A binder to this site on the DUF4851 domain-containing protein from Mailhella faces a mixed surface. Aromatic and aliphatic side chains, many of them on loops, lie among serines and charges of both signs, so nonpolar patches must be covered without leaving their polar neighbors buried and unpaired.

Target sequence: MMRHTLFLLAFLAFSLPCTAMAQWSVLRGAGPEASFESTARPTVAVKASPELAVVAQGKMTVSLSTDSSFSGGAAGTVWYCLSAGENAQLAVALADAGSLYWHPGILATNLDFLPVLYSCGSDRPGSVTQRVFVRPVHLDPWMPAFAEKGAGWTAGVLVSQYVWIVDNGAGKLLVEYREPLASEGCPIVDDAELRAFVHRADTAFSARFGKNGDIDADSLVPYAWDRAGVSPRLLSVVLGSTMERPF

Starting minibinder, 64 residues: MDEELEFLLALLKYLKTMDSKYDPPRKRLEKMIEKLKKEGDPNSEEYKKDYKEFKKDMKEARDR

In silico complex, binder last:
Amino acid sequence: MMRHTLFLLAFLAFSLPCTAMAQWSVLRGAGPEASFESTARPTVAVKASPELAVVAQGKMTVSLSTDSSFSGGAAGTVWYCLSAGENAQLAVALADAGSLYWHPGILATNLDFLPVLYSCGSDRPGSVTQRVFVRPVHLDPWMPAFAEKGAGWTAGVLVSQYVWIVDNGAGKLLVEYREPLASEGCPIVDDAELRAFVHRADTAFSARFGKNGDIDADSLVPYAWDRAGVSPRLLSVVLGSTMERPF
Amino acid sequence: MDEELEFLLALLKYLKTMDSKYDPPRKRLEKMIEKLKKEGDPNSEEYKKDYKEFKKDMKEARDR
């Protein structure tokens, strides 16, 4: 009688730290509800529509940029998930700036000379900003990874980019809905075609934010260290600049 | 070093497909590439200034 009671108490006490560690652990990977799930900083699930199949996922290191150019000395970690369909792609990236903070500026990139075809939302923390632009394939961090999986394009990419500044500024969630263009230039997209593209982009995925503990870390398959052909420097350029203090 | 040179070469490849109004930023970029190849430092204040000037040239060409 006494030994069974002590055994049960010891079992319960031993189990509590494991549960607490799971709730406090920051883990990012493939989950039961979505191909991209994060347990904390922020708690989020990003689900691509069914016609987009995962072709690459993992985590990688990037050099962090300050201001308008390459800045040495600091590194960030990016968890990413790339999905592709017949004539569309989705790229999801959650970037951790470590002890630095993401700049919420226009496009949040070193490529702020590219024309913006459509803009919606706010650069303020906690809000989503959407911008549509054409990215030349030569400047695309994702295209080599897509090409390796037979989903590559050779000219321009029409991008609807969604950005959340998260984790008090230290995190950036970046989602790109992407369609191919016939030329690398900055082609003029007529207004009706642009609106149809924006509608397709807005319906191509969902991002659901939650509270710490809403996503069970034990249910995730963590992303491995594998950049899968993603260009680290071009990804750093697309992610944009960091700063020493929150905006 | 090799990453920043890779980036500048990607930019140059893009600019070579562009309208001649982009010739000024393209020429600046070519000079920046040559400087970087000659043991340039992509973290130097000179490089950062050159890149800012390149972006200004790009915006001027775009707005022309």
């Amino acid at each position: 009688m006494m030994r069974h009671t002590l055994f049960l108490l010891a079992f319960l006490a031993f189990s509590l730290p494991c549960t607490a560690m799971a709730q406090w652990s920051v883990l990012r990977g493939a989950g039961p509800e979505a191909s991209f799930e994060s347990t904390a900083r922020p708690t989020v699930a990003v689900k691509a529509s069914p016609e987009l199949a995962v072709v690459a996922q993992g985590k990688m290191t990037v050099s962090l940029s300050t201001d308008s150019s390459f800045s040495g000395g600091a590194a960030g970690t990016v968890w990413y998930c790339l999905s592709a369909g017949e004539n569309a792609q989705l790229a999801v990236a959650l970037a951790d700036a470590g002890s630095l903070y993401w700049h919420p500026g226009i496009l949040a990139t070193n490529l702020d000379f590219l024309p913006v075809l459509y803009s919606c939302g706010s650069d303020r923390p906690g809000s989503v900003t959407q911008r549509v632009f054409v990215r030349p394939v030569h400047l695309d961090p994702w295209m080599p990874a897509f090409a390796e999986k037979g989903a590559g394009w050779t000219a321009g990419v029409l991008v609807s980019q969604y950005v959340w500044i998260v984790d008090n500024g230290a995190g950036k969630l970046l989602v790109e809905y992407r369609e191919p263009l016939a030329s690398e230039g900055c082609p003029i997209v007529d207004d009706a075609e642009l609106r149809a593209f924006v509608h397709r982009a807005d319906t191509a995925f969902s991002a659901r934010f939650g509270k710490n503990g809403d996503i069970d870390a034990d249910s995730l398959v963590p992303y491995a260290w594998d950049r899968a052909g993603v260009s680290p420097r071009l990804l750093s350029v697309v992610l944009g600049s960091t700063m020493e203090r929150p905006f | 070093m090799d990453e920043e040179l890779e980036f500048l070469l990607a930019l140059l490849k893009y600019l070579k497909t562009m309208d001649s109004k982009y010739d000024p930023p393209r020429k600046r970029l070519e000079k920046m590439i040559e400087k970087l190849k000659k043991e340039g430092d992509p973290n130097s204040e000179e490089y950062k200034k050159d890149y800012k000037e390149f972006k200004k040239d790009m915006k001027e060409a775009r707005d022309r």

All structures and outcomes here are computed, not measured, and real binding may differ.

In the starting design, the first baseline, binder helix 1 sets E3 and E4 against target R233, F7 against target L111, L234 and V237, and L11, K13 and Y14 around target P136, H138 and L139. Binder helix 3 surrounds target F113, with K55 and K59 forming salt bridges to target D112. Binder loop residue N43 rests on target F70.

The variant K55R+K59G, in helix 3, scores below the baseline. Both lysines pair with target D112 and lie against F113, whereas R55 keeps only the salt bridge and G59 keeps neither contact. Binder Y51 also loses target N110. Removing a side chain and placing flexible glycine in a helix is a plausible cost, though the swaps are not tested separately.

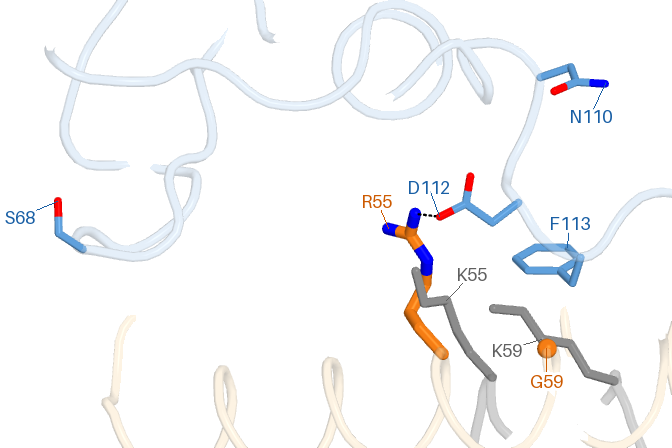
K55R and K59G near target D112 and F113, with old side chains gray, new ones orange and target residues blue. Dashes in these pictures mark polar contacts in a single prediction; the text counts only contacts that most of the models share.

E4D+K52Y+R62H is computed to be unfavorable. Binder D4 retains the salt bridge to target R233, and position 52 has little contact with the target in either form. Near the end of helix 3, H62 still touches target P115 but lacks arginine's hydrogen bond to the F113 backbone. That loss may outweigh new hydrogen bonds from the binder backbone to target H138.

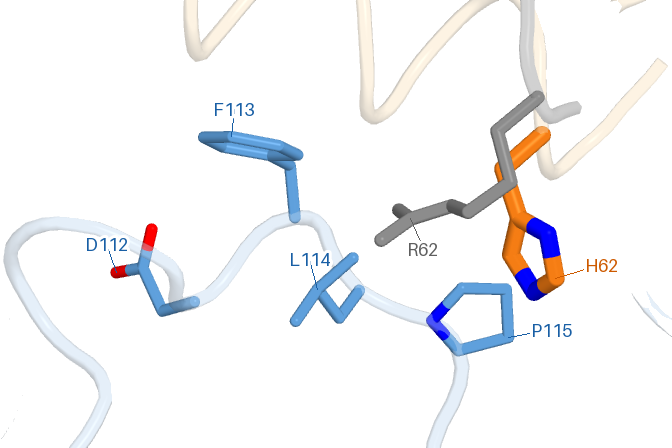
R62H beside target D112, F113, L114 and P115.

N43H+R62E is predicted to be deleterious. Binder residue 43 leaves target F70 and hydrogen bonds to the G72 backbone. Binder E62 touches target F113 but gives up the backbone hydrogen bond and the P115 contact, and its negative charge may be unwelcome near target D112.

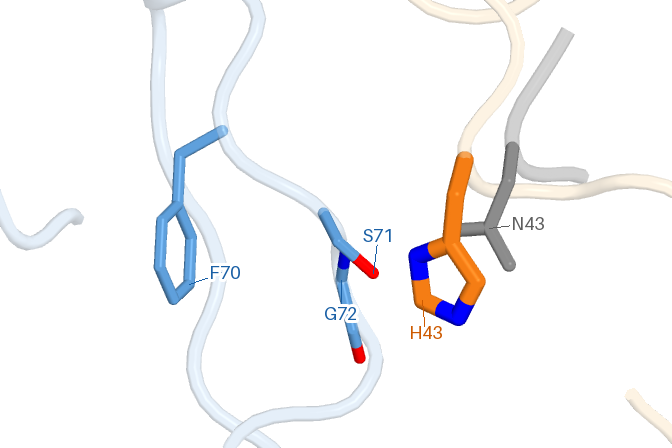
N43H beside target F70, S71 and G72.

E4D+Y14S+Y47I scores above the starting design and becomes the baseline. In helix 1, the shorter D4 keeps the salt bridge to target R233 while adding contact with F70 and a hydrogen bond to S71. Binder S14 stays against target P136 and L139 but no longer reaches L114, and position 47 makes no consistent contact before or after. Binder F7, L8 and P42 also gain contacts on the target's F70–S71 loop, suggesting that a closer fit there is the benefit. E4D cannot take sole credit, since it also appears in an unfavorable variant.

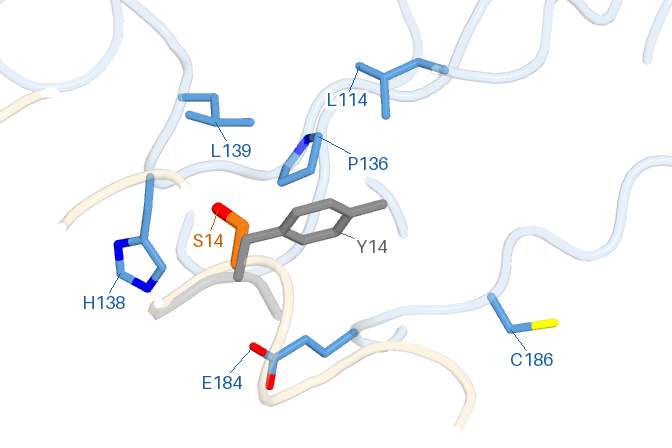
Y14S among target L114, P136, H138 and L139.

N43L+R62Q scores far below this baseline. Leucine cannot supply the side-chain hydrogen bond that binder N43 now makes to target S69, and it leans on S71 instead. Binder Q62 stays on target P115, with its hydrogen bond moved from the D112 backbone to that of F113. Binder F7 also loses target L111 and L139, so the damage may extend beyond the swapped positions.

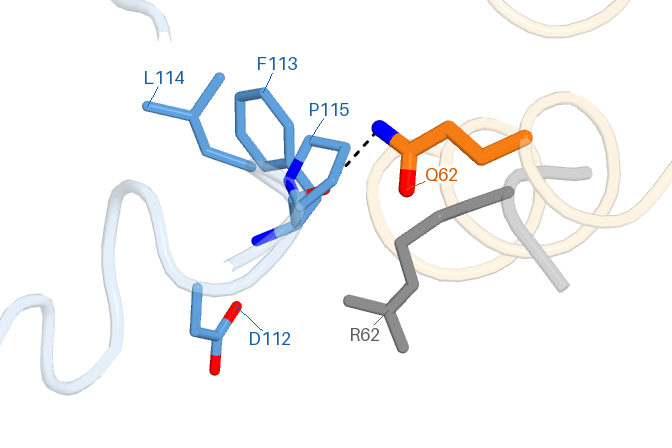
R62Q alongside target residues D112 to P115.

K59R+R62F is predicted to be beneficial, and both swaps are carried forward. Binder R59 preserves the salt bridge to target D112 and the contact with F113. Binder F62 gives up a hydrogen bond to the target backbone and lies against P115, a reasonable match because aromatic rings often stack on proline. In helix 1, E3 gains a hydrogen bond to target S63, and D4 gains one to the target S71 backbone, so the improvement need not be local.

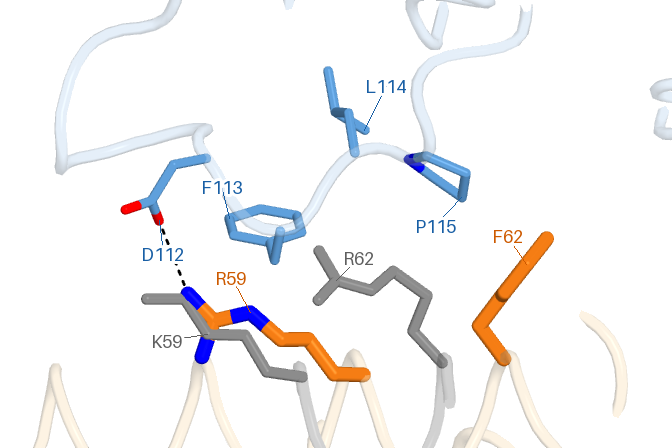
K59R and R62F with target D112, F113, L114 and P115.

K13Y+P42V is computed to be strongly unfavorable. In the baseline, binder K13 lies against target H138 and binder P42 against target F70. The variant cannot be placed reliably on the target, so there are no new contacts to explain the result. Losing proline's constraint on the binder loop is one possible cause.

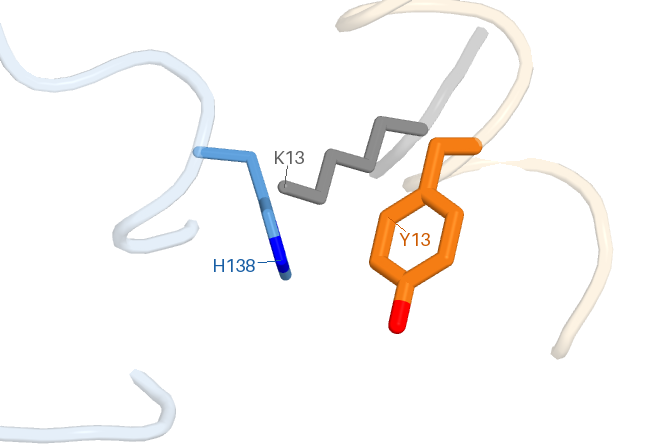
K13Y next to target H138.

L11F+Y51Q+R59L falls far below the baseline, with no dependable binding arrangement. The swaps enlarge the leucine that meets target L139, remove a ring lying on target F70 and N110, and eliminate a positive partner for target D112. Any of these could be responsible.

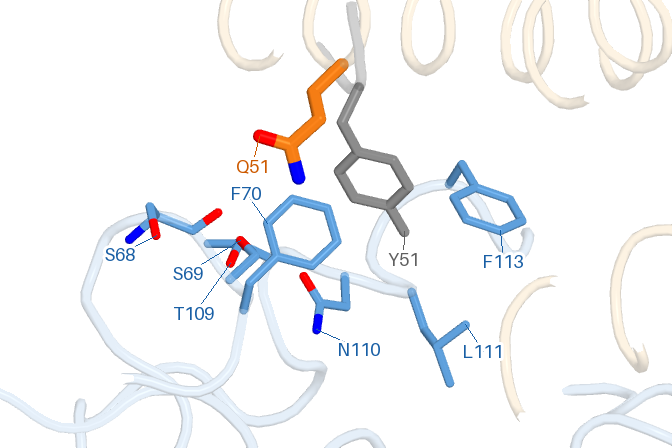
Y51Q, overlaid on the baseline pose, near target F70, N110 and F113.

D4R+S14Y+P42I is predicted to be strongly deleterious, and the binder's position becomes uncertain. Arginine replaces the aspartate that bonds to target S71 and R233, which would bring like charges together. The proline on target F70 is again lost. Restoring Y14 near target P136 seems a less likely cause, because the starting design accommodates it.

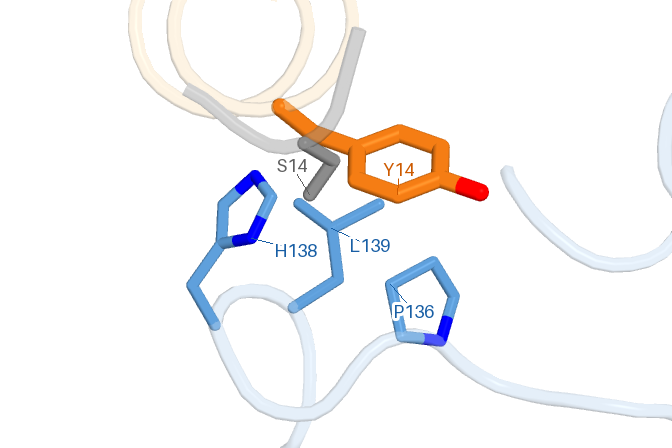
S14Y near target P136, H138 and L139.

Y51Q+F54D scores far below the baseline and yields no reliable complex. Two helix 3 rings, which cover target F70, N110 and F113 between them, give way to polar groups. Aspartate is probably a poor neighbor for target F113, since burying a charge against a nonpolar ring is costly.

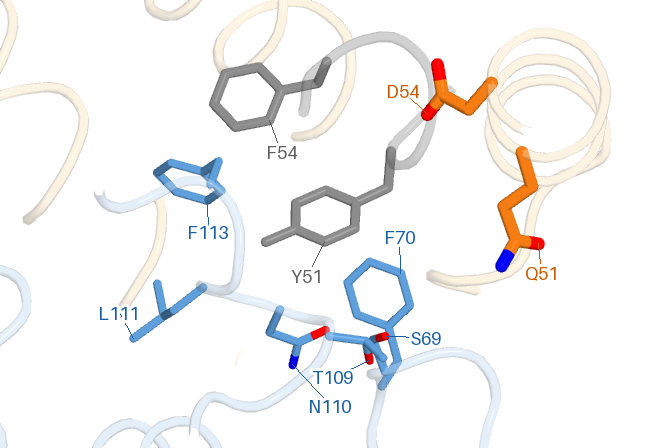
Y51Q and F54D, overlaid on the baseline pose, with target F70, N110 and F113.

Y22F+Y51F is computed to be favorable and becomes the baseline. Binder position 22, in helix 2, has no persistent target contact with either side chain. Without its hydroxyl, binder residue 51 loses the hydrogen bond to the target N110 backbone and sits against S69 and F70, while binder F62 gains target L114. That hydrogen bond thus appears dispensable when the ring remains, although an effect of F22 within the binder cannot be excluded.

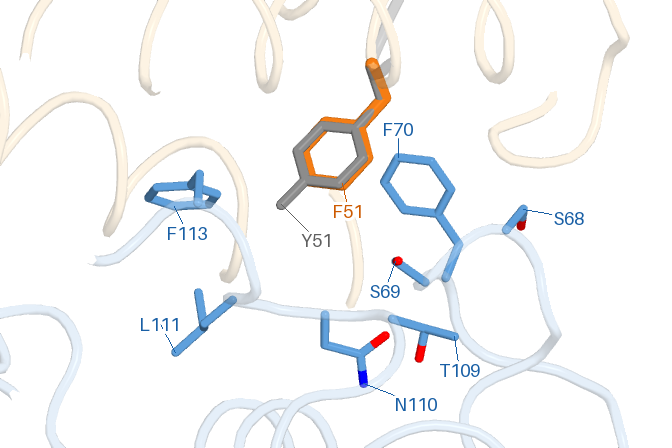
Y51F among target S69, F70 and N110.

For D4M+F51L, the prediction is strongly unfavorable and leaves the binder's placement unresolved. Methionine cannot reproduce aspartate's salt bridge to target R233 or its hydrogen bonds to S71. Leucine keeps binder position 51 nonpolar but offers target F70 no flat ring. Either loss may matter.

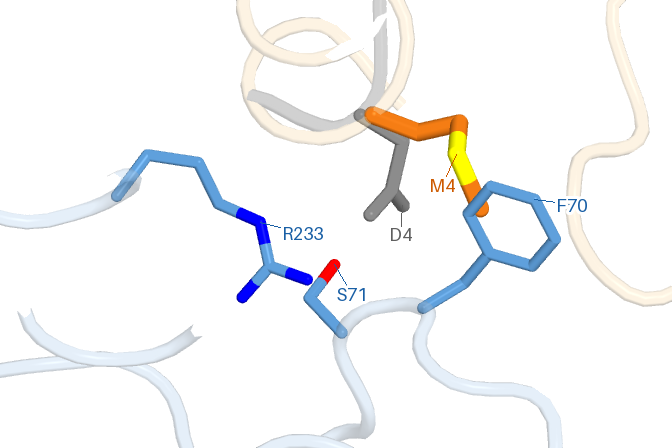
D4M, overlaid on the baseline pose, beside target F70, S71 and R233.

L11Y+K55D is computed to be strongly deleterious, again without a trustworthy complex. Binder K55 pairs with target D112 and lies on F113, so aspartate would probably turn attraction into repulsion. Tyrosine at binder position 11 may also be too bulky beside target L139, as phenylalanine may be.

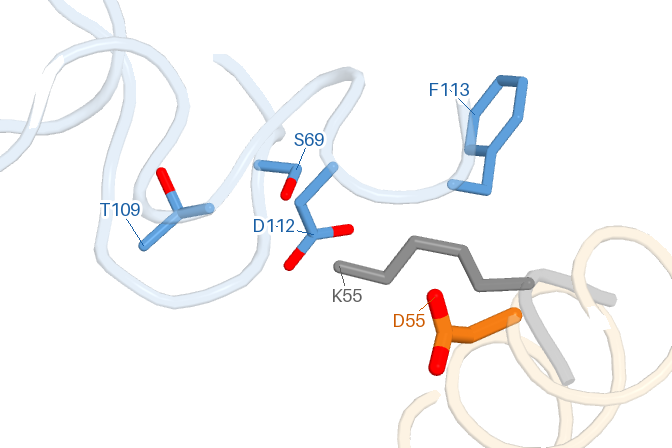
K55D, overlaid on the baseline pose, near target D112 and F113.

E3H+N43T scores below the baseline. Binder H3 remains against target R233 but loses the hydrogen bond to S63. Binder N43, which in this baseline hydrogen bonds to target T66, S68 and the S71 backbone, is replaced by a threonine with no lasting contact. Binder D4 also releases target S71, suggesting that positions 4 and 43 hold this loop together.

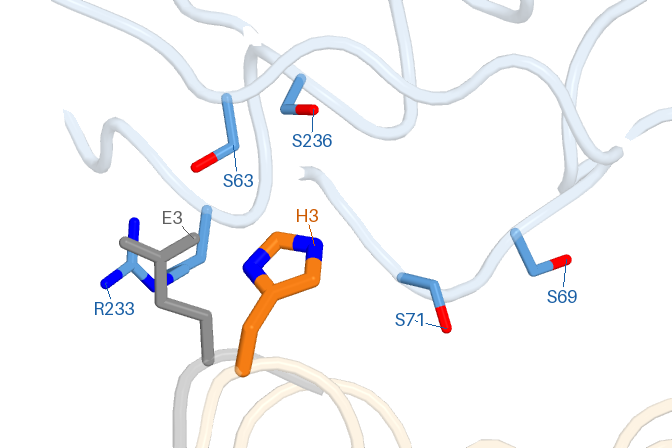
E3H near target S63 and R233.

N43T+F62L is predicted to be strongly deleterious. Binder T43 again lacks asparagine's hydrogen bonds, and L62 touches only target P115 where phenylalanine spans F113, L114 and P115. The drop is larger than for E3H+N43T, which suggests that the ring at position 62 matters more than the glutamate at position 3.

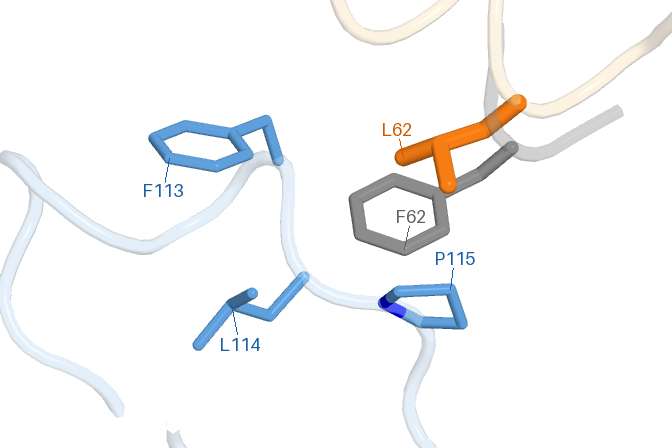
F62L against target F113, L114 and P115.

The best design overall is E4D+Y14S+Y22F+Y47I+Y51F+K59R+R62F. It scores far above the start, and its interface is predicted with confidence.

Final sequence: MDEDLEFLLALLKSLKTMDSKFDPPRKRLEKMIEKLKKEGDPNSEEIKKDFKEFKKDMREAFDR

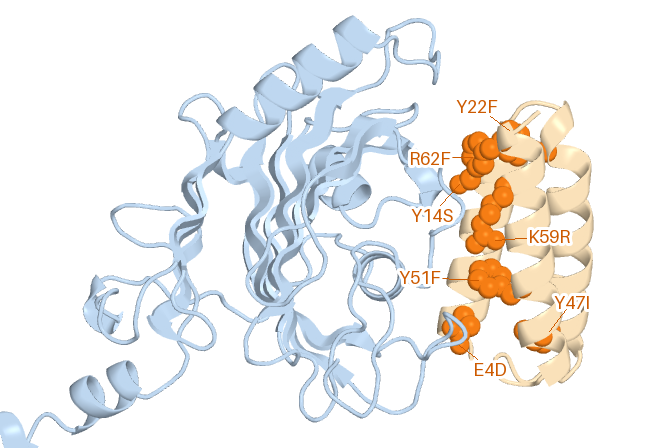
The final complex, with the target pale blue, the binder pale orange and side chains that differ from the start as orange spheres.

The predictions favor a binder that engages two target loops at once, although every variant combines swaps and each positional preference is therefore an inference. At the serine-rich loop, they favor short polar side chains: binder D4 linking target S71 and R233, and binder N43 bonding to target T66, S68 and S71. Nonpolar binder residues L8, P42 and I47, together with an aromatic ring at 51, surround target F70.

At the target's D112–P115 loop, they favor long, positively charged side chains at binder positions 55 and 59, nonpolar F54 and M58 against target F113, and phenylalanine at 62. Binder F7, L11 and K13 extend the interface over target L111, V237, L139 and H138. The changes to avoid are those seen in lower-scoring variants: like charges facing target R233 or D112, replacement of binder P42 or N43, bulky rings at position 11, and loss of the rings at 51, 54 or 62.